Editing a nanobody against a Bacillus cereus group DUF4158 protein

The surface this nanobody covers is made of helices and short loops, where hydrophobic side chains lie among several acidic ones. It belongs to a DUF4158 domain-containing protein from the Bacillus cereus group, and the sequence shown may be just one domain of that protein.

Target sequence: MKKNWTEDELLENFILVDIERKLIGNKTGASRLGFTVLLKYFQYEARFPVEKNDIPKTVVEYIAKQLNLSSDLFDQYRWGSEERNYTYHRKQIRDFFSLKSLLIQKESAWNNG

Starting nanobody: QVQLQESGGGLVQSGGSLRLSCAASRNIFGAYRMGWYRQAPGNQRELVASIYIDGTIIYVDSVKGRFTISRDIAENTVYLQMNSLNPEDTAVYYCKGTFIGGFGLEKYWGKGTQVTVSS

Predicted structure:
């Protein structure tokens, strides 16, 4: 992921919309920020980051602001394939994008019918 | 494989209006996000407006109140109504579609349509 972001690029790529906020749900603290950073990174790159340094601080700060969280909570998010929450969060994100098309096609067809 | 075709560009006087269209070869109600971007000579391509699958609409500040993004699912088309145009709006305008596939988002760009605003 590139290191430098304009305000327009942050808005376009990292704004949280209602459907994403529903997926975040009632997660709190470091899990809330860490999950959301993974979600938006995956949305942008179509892959997960390898390490925390793959995500620029400005991106983490932009996301944290929308969640009313300190960006410092990202340092507390436990990272790596051995972390059960990290692995589960990645699965949630993959499943979200795999199931999203079906649910919205079903609702859209109903509304257009 | 999604093809996007922009139309509706052209030459217009300052204060005028244009309506851009983006026809998609795939059903757009499955698009996670559809958006309009523009690129002036010597500049980077920049966001103008986006419409998300949940109906959320985003505009950059420079076009708020003048431009309107919309979509017609039956016609498989996204629109950009551009009012009160000024010479700084002169650019090639691109449609971008972000579609859900497999385990990821697939991004497609149109070829662009020229908008030229004369003073």
């Amino acid at each position: 992921m590139k290191k430098n972001w304009t305000e327009d690029e942050l808005l376009e790529n990292f704004i949280l919309v209602d459907i994403e906020r529903k997926l975040i749900g009632n997660k709190t603290g470091a899990s809330r920020l860490g999950f959301t950073v993974l979600l938006k990174y995956f949305q942008y790159e179509a892959r997960f980051p390898v390490e925390k340094n793959d995500i620029p601080k400005t991106v983490v700060e932009y996301i944290a602001k929308q969640l009313n969280l300190s960006s410092d909570l990202f340092d507390q998010y436990r990272w790596g394939s051995e972390e059960r929450n990290y692995t589960y969060h990645r699965k949630q994100i993959r499943d979200f994008f795999s199931l999203k098309s079906l649910l919205i096609q079903k609702e859209s067809a109903w509304n257009n019918g | 494989q999604v093809q996007l075709q922009e139309s509706g560009g052209g030459l217009v006087q300052s204060g005028g209006s244009l309506r851009l269209s983006c026809a998609a070869s795939r059903n757009i109600f499955g698009a996670y996000r559809m958006g309009w971007y523009r690129q002036a000579p010597g500049n980077q391509r920049e966001l103008v407006a986006s419409i998300y699958i949940d109906g959320t609409i985003i505009y950059v500040d420079s076009v708020k109140g003048r431009f309107t993004i919309s979509r017609d699912i039956a016609e498989n088309t996204v629109y950009l109504q551009m009012n009160s145009l000024n010479p700084e709006d002169t650019a090639v305008y691109y449609c971008k579609g972000t579609f859900i596939g497999g385990f990821g988002l697939e991004k497609y760009w149109g070829k662009g349509t020229q908008v030229t605003v004369s003073s």

Residues are numbered sequentially along each chain, without an antibody numbering scheme. Edits are always to the binder, whose variable loops are CDR1, CDR2 and CDR3. All structures and binding changes here come from computer predictions, and none is measured.

What do Phe29Ser and Gly30Asp do in CDR1? In the starting design, Phe29 only brushes the target's Ile104, and Gly30 has no lasting contact. The step is a predicted gain and becomes the running best. Ser29 hydrogen-bonds to the target's Lys106, while Asp30 forms a salt bridge with that lysine and rests against Leu102. The binder's Tyr32 also picks up the target's Phe96. Giving the lysine polar partners probably helps, though the two edits cannot be credited separately.

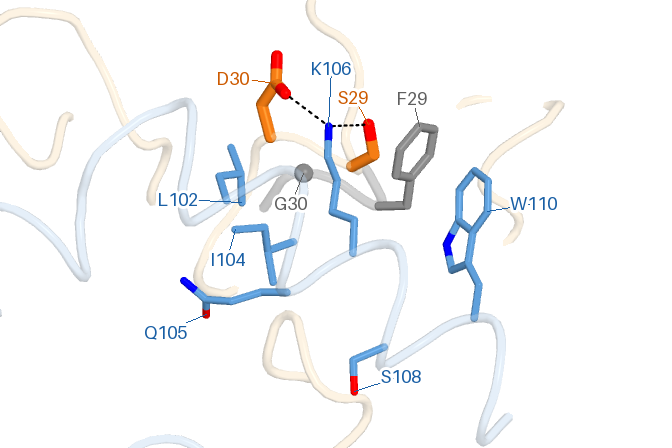
Phe29Ser and Gly30Asp near the target's Leu102, Ile104 and Lys106, with old side chains gray, new ones orange and target residues blue. Dashes in these pictures mark polar contacts in a single prediction; the text goes by what most predictions agree on, which may be fewer bonds.

How do Tyr32Ile, Tyr52Lys and Ile100Met fare? Tyr32, in CDR1, hydrogen-bonds to the target's Glu20 and nestles among Ile19, Gln43, Phe96 and Phe97. Tyr52, in CDR2, covers the target's Val17, and Ile100, in CDR3, meets Ser98, Leu99 and Leu102. The result is a large predicted loss. No reliable binding arrangement emerges, so new contacts cannot be described. Removing two aromatic rings may be costly, but any of the edits could contribute.

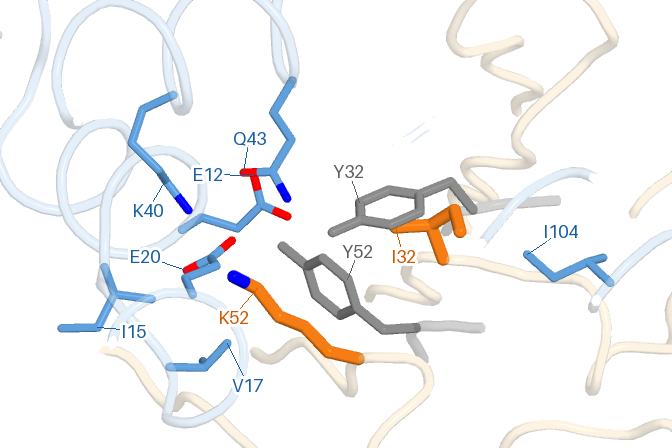
Tyr32Ile and Tyr52Lys, with the target's Ile15, Val17, Glu20 and Gln43.

What follows from Tyr32Ala, Arg33Ser and Ile53Val? Tyr32 holds the same site, its neighbor Arg33 hydrogen-bonds to the backbone of the target's Glu12, and Ile53 in CDR2 leans on the target's Lys106. The step is far inferior by the score. The nanobody binds in a different orientation, with Ala32 grazing the target's Glu12, Ile15 and Val17, Ser33 grazing Glu12, and Val53 against Ile15 and Val17. The shorter side chains probably cannot secure the original placement.

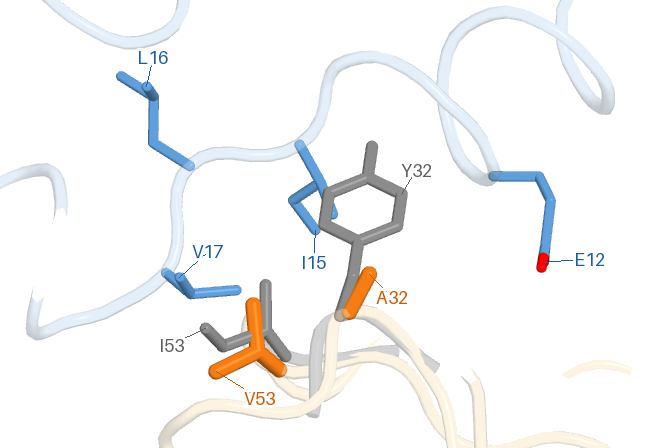
Tyr32Ala and Ile53Val by the target's Glu12, Ile15 and Val17, with the old binder laid onto the new pose.

What about Ser29Lys, Tyr32Val and Leu105Val? Ser29 bonds to the target's Lys106, Tyr32 spans from Glu20 to Phe97, and Leu105 in CDR3 sits against the target's Gln43 and Phe97. These edits are predicted to impair binding severely, and the complex cannot be placed with confidence. Valines likely leave gaps around the target's Phe97, and the added lysine may also repel its Lys106.

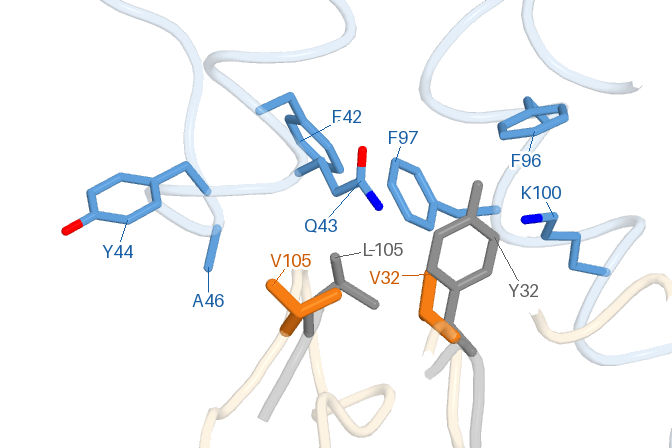
Tyr32Val and Leu105Val, with the target's Phe42, Gln43, Phe96 and Phe97.

Where do Arg33Lys, Thr56Ser and Gly102Asp lead? Arg33 bonds to the backbone of the target's Glu12, Thr56 in CDR2 touches Val17, and the binder's Gly102 in CDR3 has no regular partner. The combination is computed to be favorable and becomes the running best. Lys33 and Ser56 keep their predecessors' contacts, and Asp102 finds none. The binder's Tyr32 actually loses the target's Ile19, and its Lys96 loses a salt bridge to Glu12, so the contacts do not explain the gain.

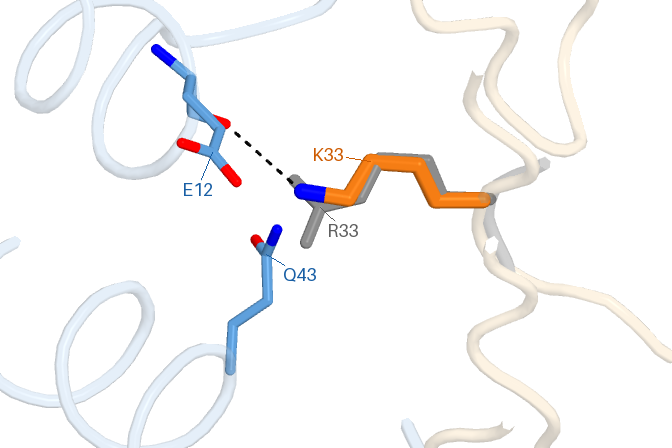
Arg33Lys, with the target's Glu12 and Gln43.

What happens with Ile58Leu and Leu105Arg? Ile58 in CDR2 lies across the target's Leu11 and Ile15, and Leu105 against Gln43 and Phe97. A large predicted loss follows. The nanobody shifts, Leu58 keeps only the target's Ile15, and Arg105 turns to Tyr44. The binder's Asp30 loses its salt bridge and Tyr32 loses the target's Phe96. New contacts from the binder's Ile53 and Lys96 do not compensate. A charged side chain is probably a poor substitute for leucine beside a phenylalanine, although both edits may matter.

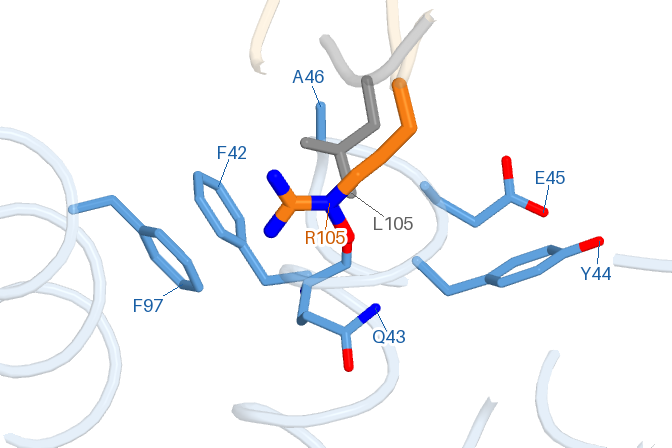
Leu105Arg near the target's Gln43, Tyr44 and Phe97, with the old binder laid onto the new pose.

What is the effect of Ile58Val, Ile100Val and Phe103Gly? Ile58 covers the target's Leu11 and Ile15, Ile100 touches Phe97, Ser98 and Leu102, and Phe103 in CDR3 makes no consistent contact. Predicted binding is essentially unchanged, and the running best stands. Val58 retains only the target's Leu11, Val100 adds Leu99 to the isoleucine's partners, and Gly103 stays uninvolved. Smaller branched side chains seem acceptable at both contact sites, unless opposing effects cancel.

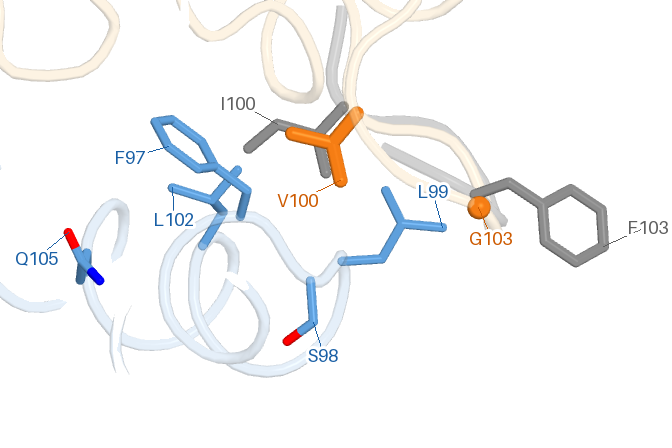
Ile100Val and Phe103Gly, with the target's Phe97, Ser98, Leu99 and Leu102.

How does Ile100Val do when paired with Gly101Asp? Ile100 again starts against the target's Phe97, Ser98 and Leu102, while Gly101 in CDR3 has no stable partner. The pair is about level by the score and is not kept. Val100 once more adds the target's Leu99, and Asp101 engages nothing. This supports the inference that valine and isoleucine serve this patch about equally well.

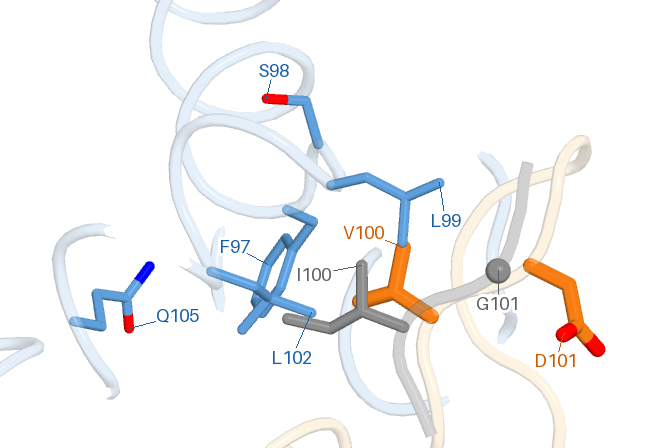
Ile100Val and Gly101Asp beside the target's Phe97, Ser98, Leu99 and Leu102.

What comes of Ser29Ala, Asp30Ser and Gly101Asp? In the running best, Ser29 rests on the target's Lys106, Asp30 pairs with that lysine and touches Leu102, and Gly101 is free. The step is computed to be roughly neutral, so it is set aside. Ala29 hydrogen-bonds to the target's Lys106 through the backbone, Ser30 only skims Leu99 and Lys106, and Asp101 remains free. The salt bridge therefore looks dispensable in this setting, perhaps because the backbone bond offers the lysine another partner.

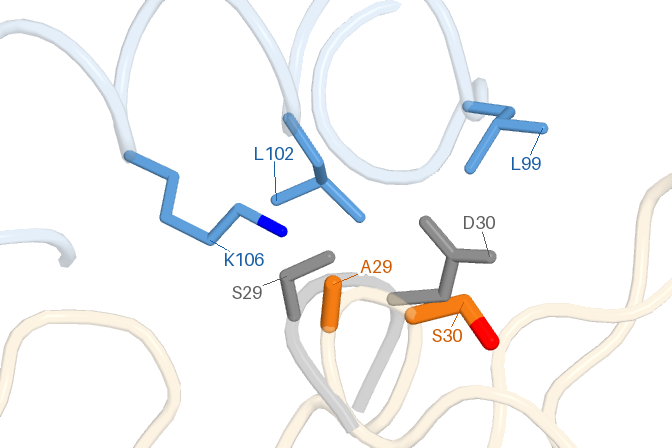
Asp30Ser and Ser29Ala, with the target's Leu99, Leu102 and Lys106.

What do Tyr32Phe and Asp54Leu bring? Tyr32 bonds to the target's Glu20 and contacts Gln43, Phe96 and Phe97, while Asp54 in CDR2 sits against Ile19 and bonds to its backbone. Together they are computed to be strongly unfavorable. Phe32 keeps only the target's two phenylalanines, and Leu54 touches Ile19 and Lys106. The binder's Ser56 gains a hydrogen bond to the target's Asp18, but both original bonds are gone. Neither new side chain can hydrogen-bond, which is the likely cost.

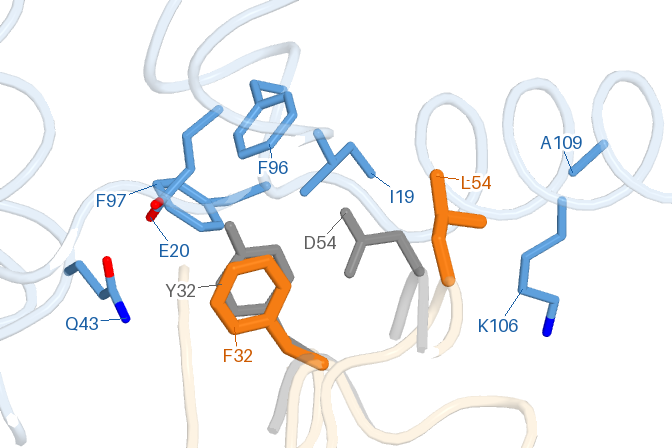
Tyr32Phe and Asp54Leu among the target's Ile19, Glu20, Phe96, Phe97 and Lys106.

How do Ser29Leu and Tyr32Trp compare? Ser29 adjoins the target's Lys106, and Tyr32 occupies its site between Glu20, Gln43, Phe96 and Phe97. There is no clear predicted change, and the running best remains. Leu29 still meets the target's Lys106. Trp32 contacts all the tyrosine's partners, adds Ile19, and hydrogen-bonds to Gln43 in place of Glu20. Tryptophan, like tyrosine, combines an aromatic face with a hydrogen-bond donor, which may be what this site needs.

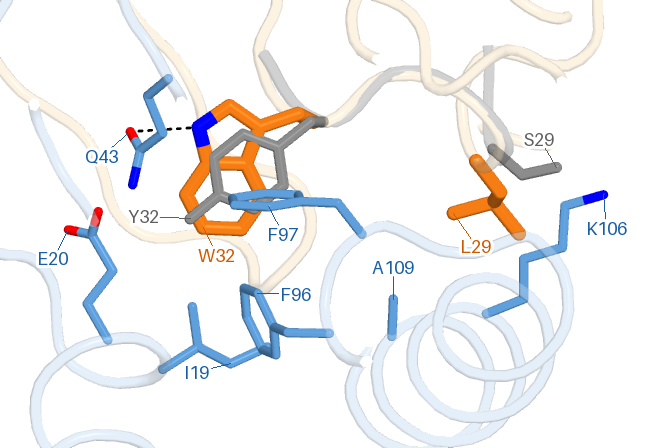
Tyr32Trp and Ser29Leu, with the target's Ile19, Glu20, Gln43, Phe97 and Lys106.

What results from Ser29Ala with Ile58Leu? Ser29 lies by the target's Lys106, and Ile58 bridges Leu11 and Ile15. The step is predicted to impair binding. Ala29 again makes its backbone bond to the target's Lys106, and Leu58 contacts only Leu11. Since Ser29Ala appeared in a neutral step, suspicion falls on the leucine. Val58 also lost the target's Ile15 without evident harm, so side-chain shape may matter more than that contact: isoleucine and valine branch next to the backbone, whereas leucine branches farther out.

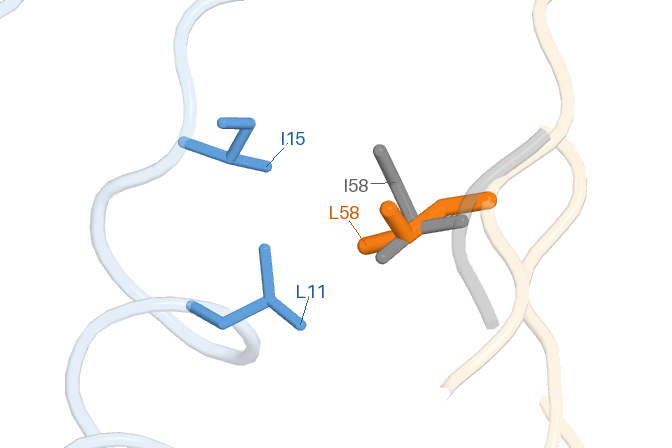
Ile58Leu, with the target's Leu11 and Ile15.

What happens under Tyr32Phe, Ser56Asp and Leu105Arg? Tyr32 bonds to the target's Glu20, Ser56 touches Val17, and Leu105 shares Gln43 and Phe97 with the tyrosine. This design is far inferior by the score, and its position on the target is uncertain. Plausible causes include the missing tyrosine hydroxyl and the charges placed at two hydrophobic contacts, but they cannot be separated.

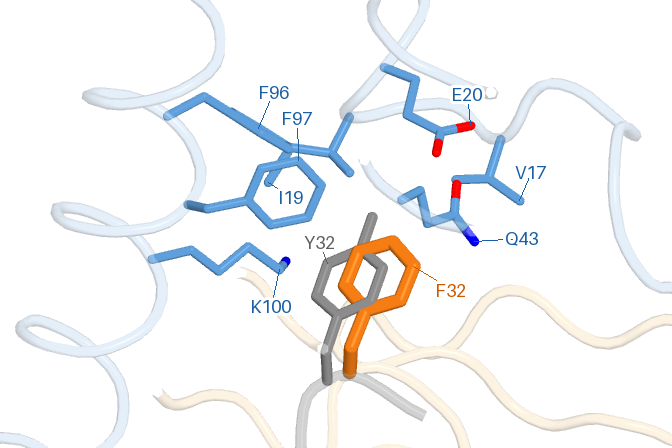
Tyr32Phe, with the target's Glu20, Gln43, Phe96 and Phe97.

How do Asp54His and Tyr59Gln perform in CDR2? Asp54 touches the target's Ile19 and bonds to its backbone, while Tyr59 makes only glancing contact with Leu11. The outcome is a predicted loss. His54 lies against the target's Val17 and Ile19 without the hydrogen bond, Gln59 has no steady partner, and the binder's Ile58 adds Val17. As with Leu54, hydrophobic contact seems not to replace an aspartate that can accept a bond from the backbone, though neither replacement is tested alone.

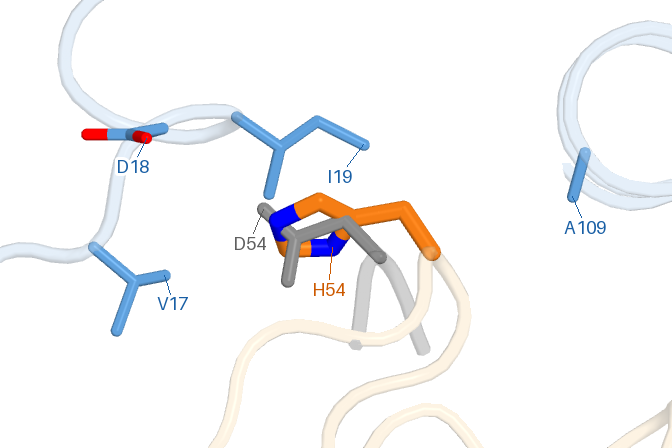
Asp54His near the target's Val17, Asp18 and Ile19.

What about Tyr32Phe together with Leu105Phe? Both old residues contact the target's Gln43 and Phe97, and Tyr32 also reaches Glu20 and Phe96. The pair is computed to be highly unfavorable. The nanobody slides, leaving Phe32 on the target's Gln43 and Phe97 and Phe105 on those and Ala46, while the binder's Lys96 regains its salt bridge to Glu12. Every design carrying Phe32 has fared far worse, which points to the lost hydroxyl, although the bulkier residue at 105 may contribute.

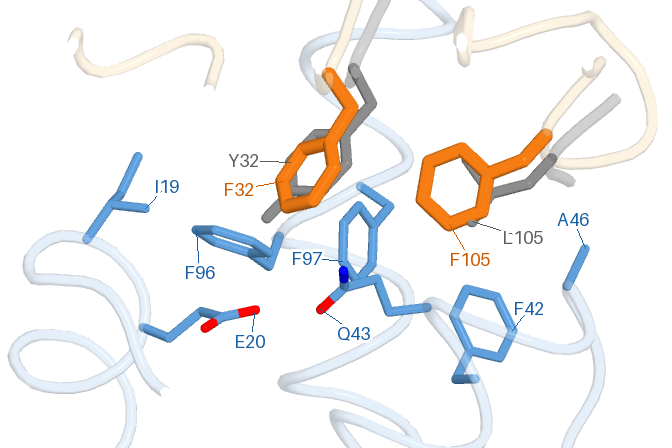
Tyr32Phe and Leu105Phe, with the target's Glu20, Gln43, Ala46 and Phe97.

What do Thr98Leu and Phe103Gly do in CDR3? Neither the binder's Thr98 nor its Phe103 has a persistent target contact. The step is predicted to improve binding and becomes the running best. Leu98 lightly touches the target's Gln43, and Gly103 touches nothing consistently. Meanwhile the binder's Tyr32 recovers the target's Ile19, and Leu105 adds Phe42. The benefit may be indirect, through better seating of these residues. Phe103Gly also appeared in a neutral step, which hints at the leucine without isolating it.

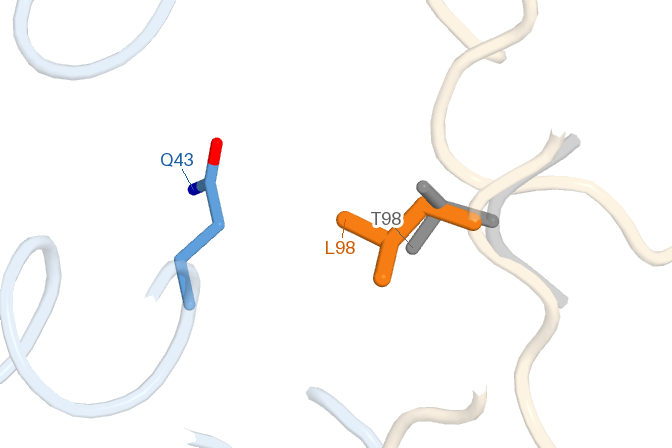
Thr98Leu beside the target's Gln43.

The best design overall carries Phe29Ser, Gly30Asp, Arg33Lys, Thr56Ser, Thr98Leu, Gly102Asp and Phe103Gly. It is far superior to the start by the score, and its interface is predicted with confidence.

Final nanobody: QVQLQESGGGLVQSGGSLRLSCAASRNISDAYKMGWYRQAPGNQRELVASIYIDGSIIYVDSVKGRFTISRDIAENTVYLQMNSLNPEDTAVYYCKGLFIGDGGLEKYWGKGTQVTVSS

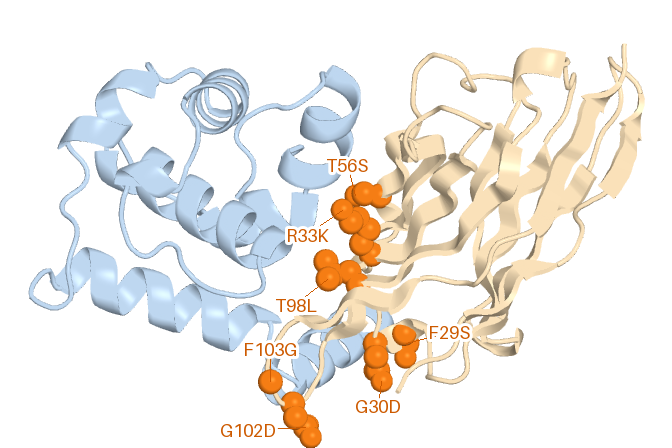
The whole final complex, with the target pale blue, the binder pale orange and side chains that differ from the start as orange spheres.

What does this target want from a binder? Above all, the predictions favor an aromatic hydrogen-bond donor at binder position 32, tyrosine or tryptophan, facing the target's Glu20, Gln43, Phe96 and Phe97. They also favor leucine at 105 against the same patch, aspartate at 54 for the backbone of the target's Ile19, and isoleucine or valine at 58 and 100. The best design retains Tyr52 over the target's Val17, and Lys33 and the framework's Tyr37 bonded to its Glu12. Serine and aspartate at 29 and 30 suit the target's Lys106, though these positions allow alternatives, and Leu98 with Gly103 is favored as a pair.

The predictions argue against phenylalanine or aliphatic residues at 32, leucine or histidine at 54, leucine at 58, and valine, arginine or phenylalanine at 105. Each of these was tried alongside other edits, so the warning is firmest where the pattern repeats, at position 32.